Interviewer: The target is ribonuclease VapC from Bacteroidota: MAAEKIICDTDVIIDYFDTRKSRHEETRIILEQKIGFQHILISSITKMELISGANNKADLHKISKDINRFGVLLINPEINLRAIDLVQSYRLSHGLAIADAMIAATAIQTELKLFTYNIKDFKFISKLSLYKPE

The starting design is a 77-residue minibinder: SRKLIVDHVPKYPGLEEEIKEIEEYLQEEYERYMRDTGLDEDDVLEIIMKLAAEKEREFMEKNGGKELFLVFRLEDE

Here is the predicted structure of the unmutated complex.
């Protein structure tokens, strides 16, 4: 059976690249050994969040090279419509942030699980499946 | 010298050949742009992602609204 592709949230990718993060080694093992590098995807929202951390053009170039080692899923109209529905459904009740709605909508429309350390920000979304590394 | 890996989600039984043709087209365009433009891999990848968005739209229109997501990564050789 082919291994499953997984969408990784921004916090996971940061912990993977930043060796100072307390979850760095755990995250490295999950991404490299449990999921497998060729199966890691990120949303365009995660890409935007990572590149927005750049301080200059040289930094941006390095971040972009690191990001392009993963597959990036772009937004299409159906993802956008789904995100709008999620905001309508969960903003007032759970404070769903727009960025999180777009990330969740990407996972829902692609039928892929989302790996995030911020479970509380996503767990209430009924159509979203969360990846549990064990 | 990184190579482009083209893949897709989700899997659609019965449409594998059509998707393979799309992936091969995008691989060939990447190699052509790399050869012809002097841009680096990350810049060419941005061009390829725009072409991919057009192919995704065409695929949806042809196949009853089925969404195809083309994905790309650059792998060290």
């Amino acid at each position: 059976m082919a291994a499953e592709k997984i969408i990784c949230d921004t916090d996971v990718i940061i912990d993977y690249f930043d060796t100072r993060k307390s979850r760095h080694e755990e995250t490295r093992i999950i991404l490299e050994q449990k999921i497998g590098f060729q199966h890691i995807l990120i949303s365009s929202i995660t890409k935007m969040e990572l590149i927005s951390g750049a301080n200059n053009k040289a930094d941006l170039h390095k971040i972009s090279k690191d990001i392009n080692r993963f597959g990036v899923l772009l937004i299409n109209p159906e993802i956008n419509l789904r995100a709008i529905d999620l905001v309508q459904s969960y903003r007032l009740s759970h404070g769903l942030a727009i960025a999180d709605a777009m990330i969740a909508a990407t996972a829902i429309q692609t039928e892929l699980k989302l790996f995030t350390y911020n479970i509380k920000d996503f767990k209430f979304i009924s159509k979203l499946s969360l990846y549990k590394p064990e | 010298s990184r190579k482009l890996i083209v893949d897709h989600v989700p899997k659609y039984p019965g449409l594998e050949e059509e998707i393979k043709e799309i992936e091969e087209y995008l691989q060939e365009e990447y190699e052509r742009y790399m050869r012809d433009t002097g841009l680096d891999e990350d810049d060419v990848l941005e061009i390829i992602m725009k072409l991919a968005a057009e192919k995704e739209r065409e695929f949806m229109e042809k196949n009853g609204g089925k969404e195809l997501f083309l994905v790309f990564r650059l792998e060290d050789e």

Where do they meet?

Designer: The binder's second strand lies against target Leu41, Leu73 and their neighbours, its second helix meets target Lys65, Asn68, Val72 and Leu74, and its first strand reaches target Lys5. All structures and binding effects here are computed, not measured.

Interviewer: Binder Asp42 touches target Lys65 and hydrogen-bonds to Asn68. How does D42V alter recognition of the target?

Designer: Predicted recognition is essentially unchanged. Valine trades the hydrogen bond for packing against target His61, Ser64 and Lys65, perhaps an even exchange. The starting design remains the template, the best so far, on which each mutant is built and judged.

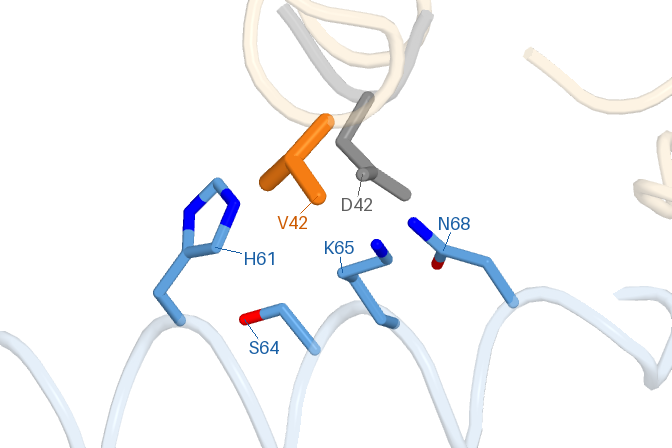
D42V beside target His61, Ser64, Lys65 and Asn68, with the old side chain gray, the new one orange and target residues blue. Here and below, any dashes link polar atoms that lie close in one sampled model; a bond that most other predictions lack is treated as absent in the text.

Interviewer: Binder Leu45 touches target Asn68, binder Phe69 covers target Leu73, Asn76, Ile79, Gln109 and Thr110, and binder Phe72 grazes target residues 70 to 72. Is L45F/F69Y/F72L enhancing, neutral or detrimental for affinity?

Designer: Enhancing, by prediction, and it becomes the template. Tyr69 keeps most of the ring's packing and adds a hydrogen bond to target Asn76, while binder Glu46 gains a salt bridge to target Lys47. Either may help, but no single swap can take the credit.

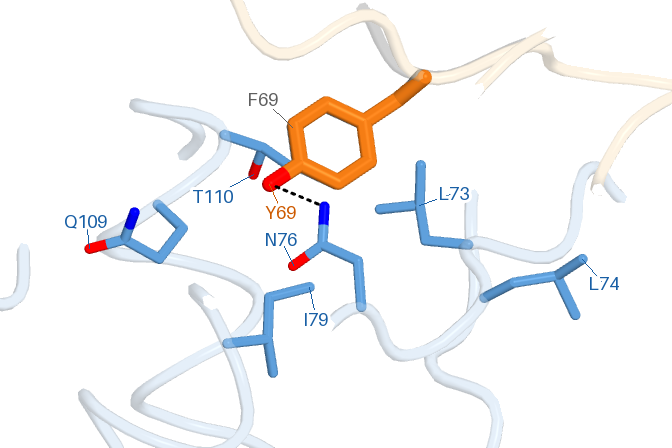
F69Y among target Leu73, Asn76, Ile79 and Thr110.

Interviewer: Binder Phe45 rests on target Asn68. Could F45L give a tighter hold?

Designer: Yes, a tighter predicted hold, so it is kept. Leucine touches the same residue, so the contacts don't explain the gain; the ring may be needlessly bulky. This reversal suggests the earlier benefit comes from F69Y, F72L or both.

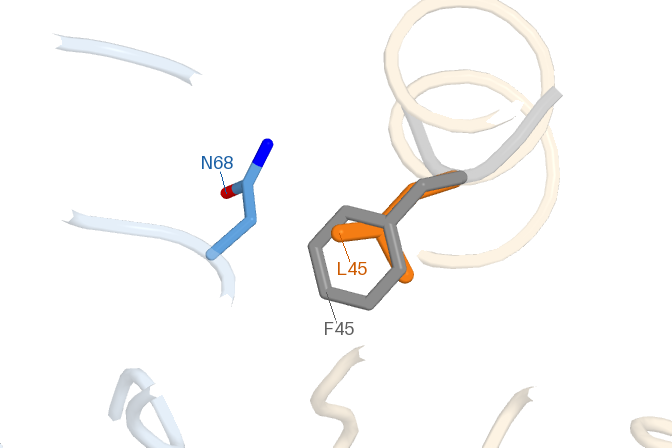
F45L beside target Asn68.

Interviewer: Binder Arg2 touches target Lys65, binder Ala53 grazes target Leu74, and binder Glu67 lies against target Glu78 and hydrogen-bonds to Gln109. How does R2K/A53L/E67D look for binding?

Designer: Poor; modelled binding deteriorates sharply. Lys2 puts positive charge near target Lys65, Leu53 presses on target Leu74, and the shorter Asp67 loses the hydrogen bond. Repulsion, crowding and lost reach could all contribute.

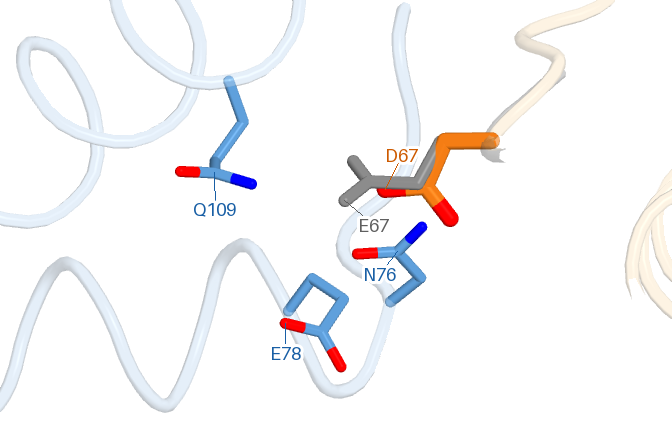
E67D near target Asn76, Glu78 and Gln109.

Interviewer: Binder Asp40 only brushes target His61, while binder Leu70 and Leu72 skim the target around Val72. Is D40N/L70Y/L72F likely to strengthen binding?

Designer: No, it is predicted to weaken it greatly. Asn40 has no lasting contact, both rings stay marginal, and the bridge to target Lys47 disappears. These changes don't readily explain so large a loss.

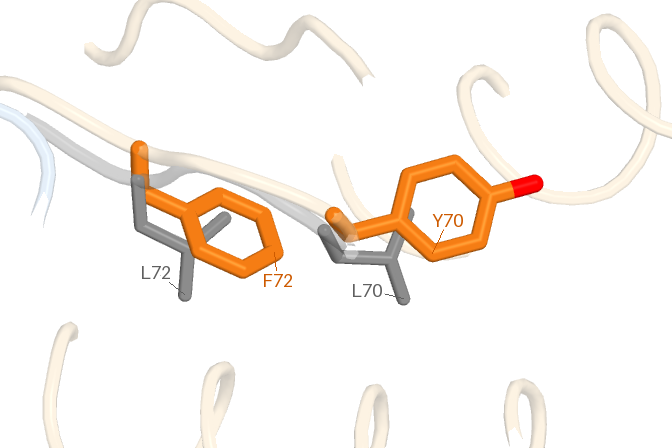
L72F and L70Y on the binder, with no target residue close enough to draw.

Interviewer: Binder Arg2 meets target Lys65, and binder Tyr69 covers target Leu73, Asn76, Ile79 and Thr110. How does R2T/Y69S alter recognition?

Designer: Computed recognition worsens greatly. Both new side chains hardly reach the target. Stripping the ring from a partly hydrophobic patch is a plausible cause, though R2T may share the blame.

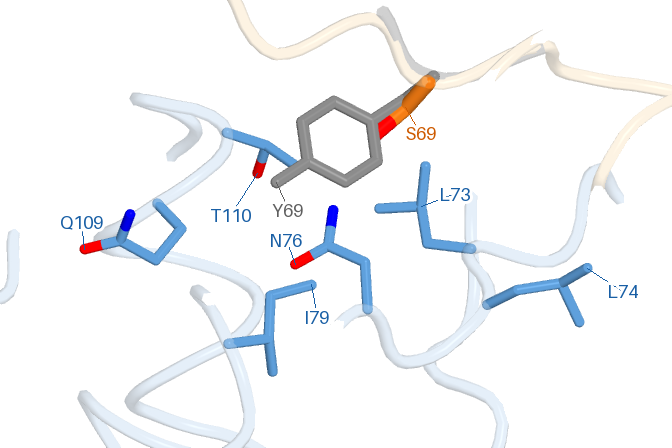
Y69S among target Leu73, Asn76, Ile79 and Thr110.

Interviewer: Take those same two binder residues, plus the lightly touching Leu72. How would you classify R2Y/Y69L/L72F for affinity?

Designer: Strongly detrimental in the prediction. Leu69 still meets target Leu73 and Asn76, but loses Ile79, Thr110 and the hydrogen bond. Binder Tyr2 and Phe72 make little contact. Hydrophobicity alone may not suffice at 69, although the other swaps cloud that reading.

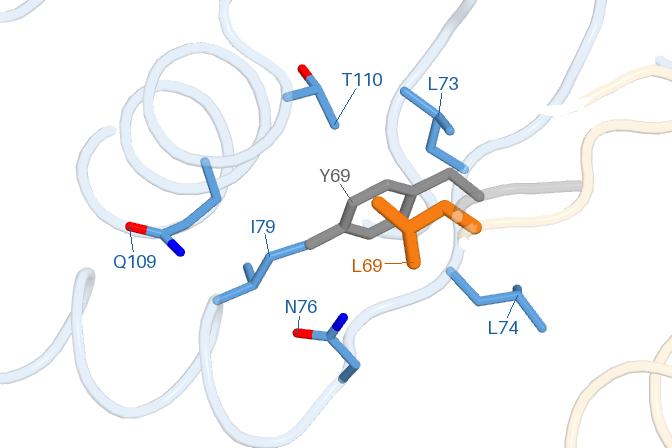
Y69L among target Leu73, Asn76, Ile79 and Thr110.

Interviewer: Binder Glu67 hydrogen-bonds to target Gln109 and sits against the like-charged Glu78. Could E67Y tighten the hold?

Designer: No, the expected hold stays similar. Tyrosine lies against target Asn76 and Glu78. Relief from repulsion may offset losing the hydrogen bond and, elsewhere, the bridge to target Lys47.

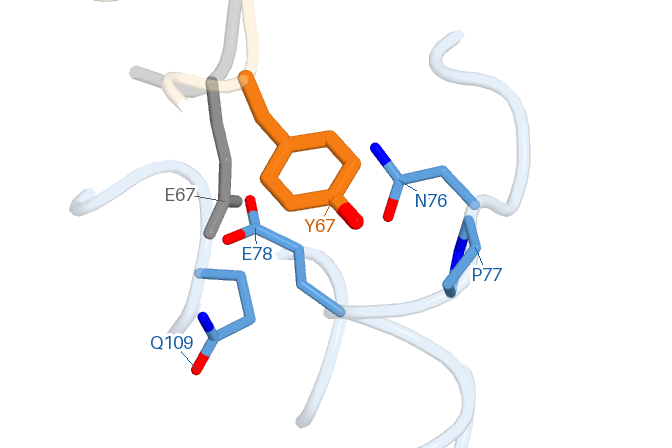
E67Y near target Asn76, Pro77, Glu78 and Gln109.

Interviewer: Binder Val71, on the second strand, contacts target Leu41. How does V71T look?

Designer: Unremarkable, with predicted binding about the same. Threonine keeps that contact, probably because it shares valine's branched shape.

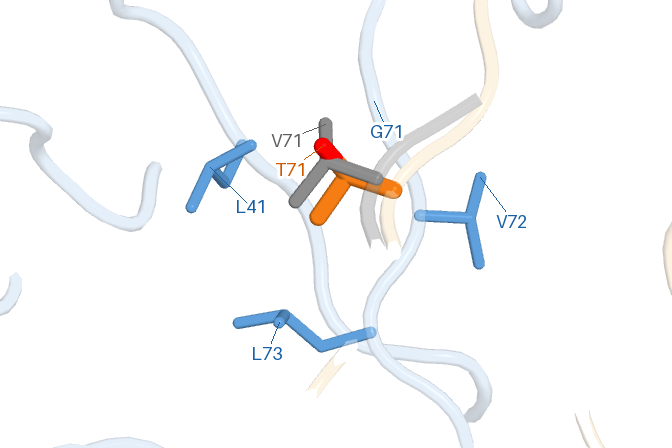
V71T beside target Leu41, Gly71, Val72 and Leu73.

Interviewer: Back to binder Glu67, beside target Glu78 and Gln109. Is E67Q likely to strengthen binding?

Designer: No, the prediction is neutral. Glutamine sheds the charge, still touches target Glu78, and hydrogen-bonds to target Asn76 instead. The repulsion therefore seems a minor burden.

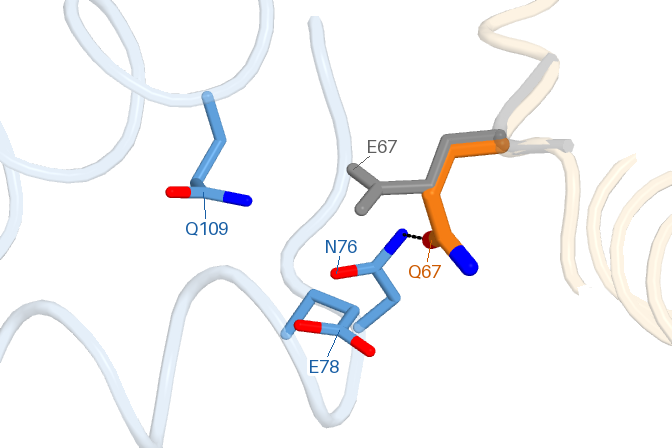
E67Q near target Asn76, Glu78 and Gln109.

Interviewer: Binder Ala53, on the second helix, scarcely reaches target Leu74. How does A53I alter recognition?

Designer: Modelled recognition worsens. Isoleucine does pack against target Leu74, but binder Met49 loses target Val72 and the bridge to target Lys47 breaks. Extra bulk may shift the helix, which would also fit the mutant containing A53L.

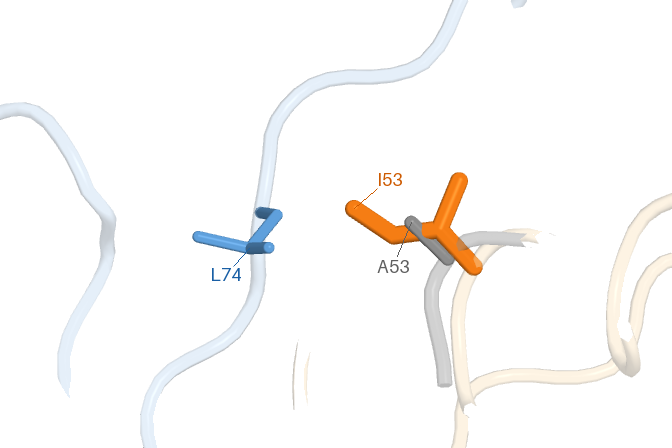
A53I beside target Leu74.

Interviewer: Binder Leu45 leans on target Asn68. Is L45T enhancing, neutral or detrimental?

Designer: Neutral, as computed. Threonine largely lets go of target Asn68, but binder Leu74 now packs there, possibly compensating.

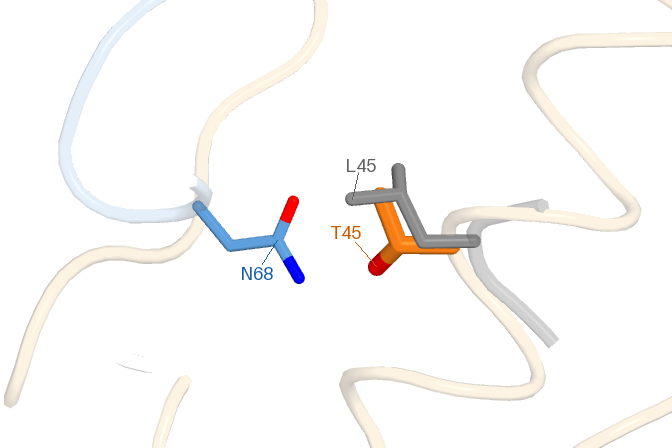
L45T beside target Asn68.

Interviewer: Binder Leu72 only skims target Phe70, Gly71 and Val72. Could L72H give a tighter hold?

Designer: No, a looser predicted hold. Histidine touches just as lightly, and the bridge to target Lys47 goes. Leucine may seat the binder's strand better than a ring does, but its direct contacts offer no explanation.

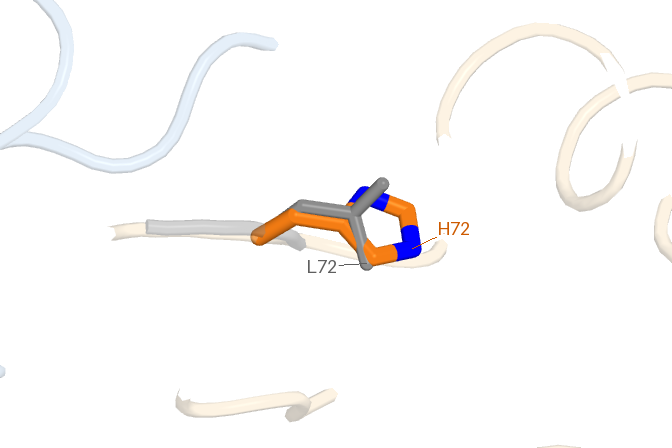
L72H on the binder, with no target residue close enough to draw.

Interviewer: Binder Glu46 forms that bridge to target Lys47, and binder Leu70 brushes target Val72. How does E46Y/L70Y look?

Designer: Poor; computed binding deteriorates. Tyr46 finds no steady partner, Tyr70 stays marginal, and binder Tyr69 loses its packing against target Asn76. Removing the charge pair may hurt, but L70Y also appears in an earlier losing mutant.

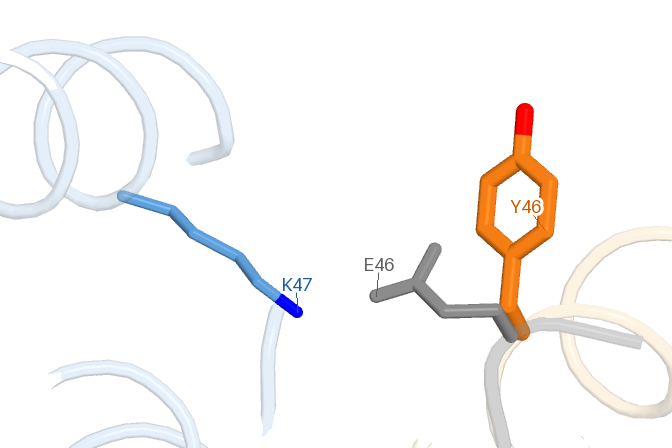
E46Y beside target Lys47.

Interviewer: Binder Met49 touches target Val72 and Leu74, and binder Val71 touches target Leu41. Is M49L/V71I likely to strengthen binding?

Designer: Yes, likely, according to the prediction, and this becomes the template. Leu49 keeps only target Val72, while Ile71 reaches target Lys5 as well as Leu41. Isoleucine's extra carbon may fill space, and leucine is less flexible than methionine, but their contributions can't be separated.

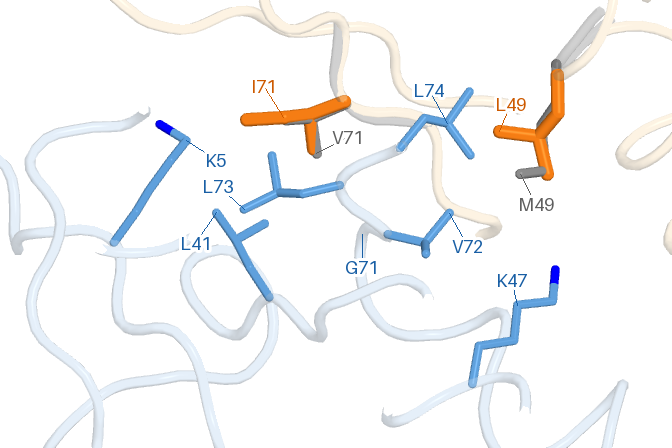
V71I and M49L near target Lys5, Leu41, Val72 and Leu74.

Interviewer: Binder Asp42 hydrogen-bonds to target Asn68, binder Asp43 has no stable contact, and binder Met60 touches target Glu78. How does D42V/D43E/M60K alter recognition?

Designer: Predicted recognition is much the same. Val42 packs against target His61, Ser64 and Lys65, binder Glu43 stays unengaged, and binder Lys60 forms a salt bridge with target Glu78. The new contacts may merely replace those surrendered.

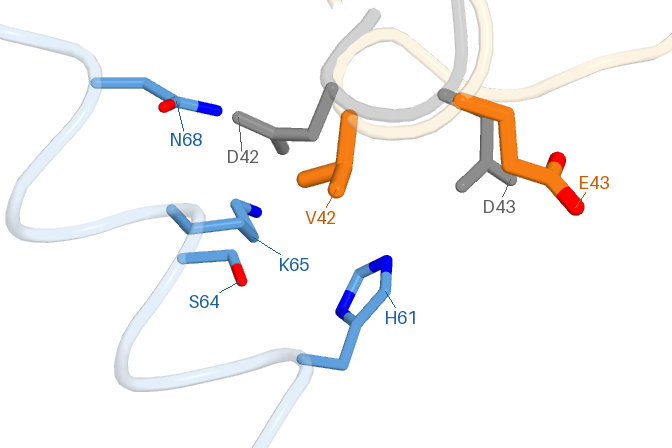
D42V and D43E with target His61, Ser64, Lys65 and Asn68.

Interviewer: Binder Asp42 and Glu67 hydrogen-bond to target Asn68 and Gln109, respectively. How would you classify D42V/E67V?

Designer: Neutral for modelled affinity. Both bonds go, and Val67 hardly meets the target. Packing by Val42 and a hydrogen bond from binder Asp40 to target His61 may make up the difference.

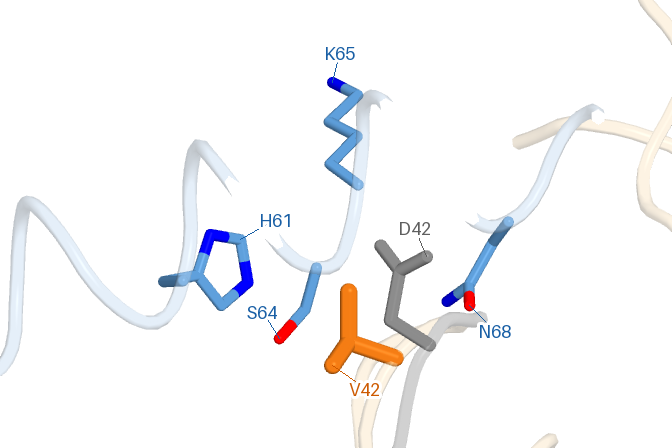
D42V beside target His61, Ser64, Lys65 and Asn68.

Interviewer: With binder Asp42 bonded to target Asn68 in this template, could D42V alone tighten the hold?

Designer: No, the predicted hold stays similar. Valine meets target His61 and Lys65, and binder Asp40 again bonds to target His61. As in the starting design, it looks like an even trade.

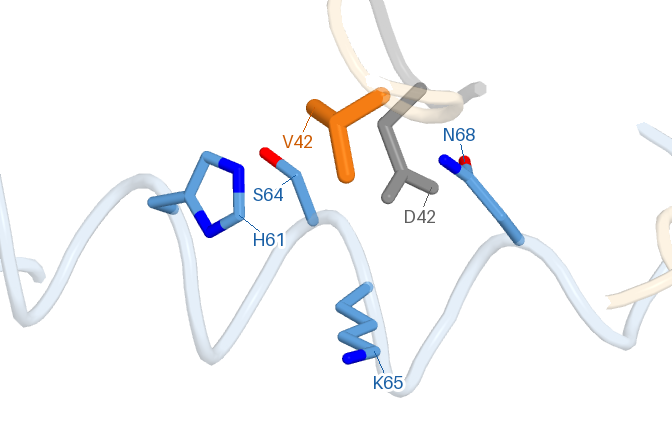
D42V near target His61, Ser64, Lys65 and Asn68.

Interviewer: Binder Met60 rests against target Glu78. How does M60K look alone?

Designer: Unremarkable, with expected binding unchanged. Lysine forms the salt bridge, and binder Glu67 switches its hydrogen bond from target Gln109 to Asn76. The cost of drawing charges away from water may cancel their attraction.

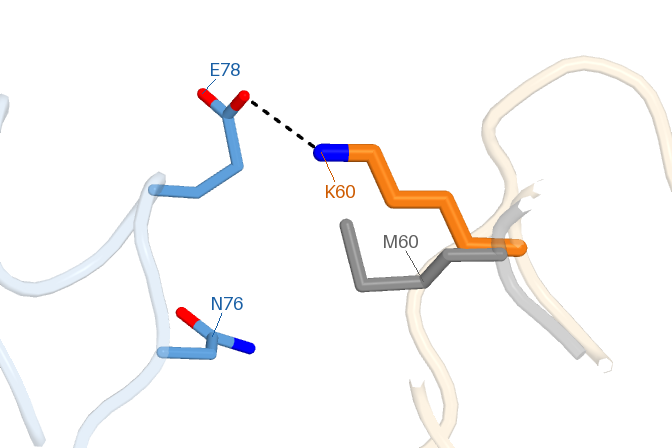
M60K near target Asn76 and Glu78.

Interviewer: Which design comes out best overall?

Designer: The one carrying M49L/F69Y/V71I/F72L. It is predicted to bind far better than the start, with a confidently modelled interface. Its sequence is: SRKLIVDHVPKYPGLEEEIKEIEEYLQEEYERYMRDTGLDEDDVLEIILKLAAEKEREFMEKNGGKELYLILRLEDE

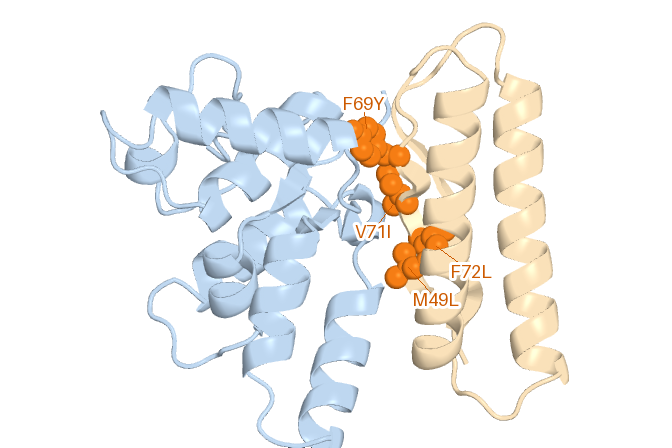
The final complex, with the target pale blue, the binder pale orange and side chains that differ from the start as orange spheres.

Interviewer: What does this target want from a binder?

Designer: On the binder's second strand, the predictions favor tyrosine at 69, covering the patch around target Ile79 and bonding to Asn76, a branched side chain at 71 against target Leu41, and leucine at 72. On the second helix, they favor leucine or threonine over phenylalanine at 45, glutamate at 46 facing target Lys47, leucine at 49 and a small residue at 53. Several of these preferences rest on combined swaps.

Binder Asp7 pairs with target Lys5, binder Arg73 lies on target Gln38 and Phe70, and binder Leu74 makes a backbone hydrogen bond to target Asn68, though no swap tests them. Binder positions 42, 60 and 67 accept some different chemistry without predicted gain.

The predictions argue against bulk at binder position 53 and histidine at 72. Less directly, they discourage aromatic rings at 70 or 72, removing the ring at 69, and replacing Arg2.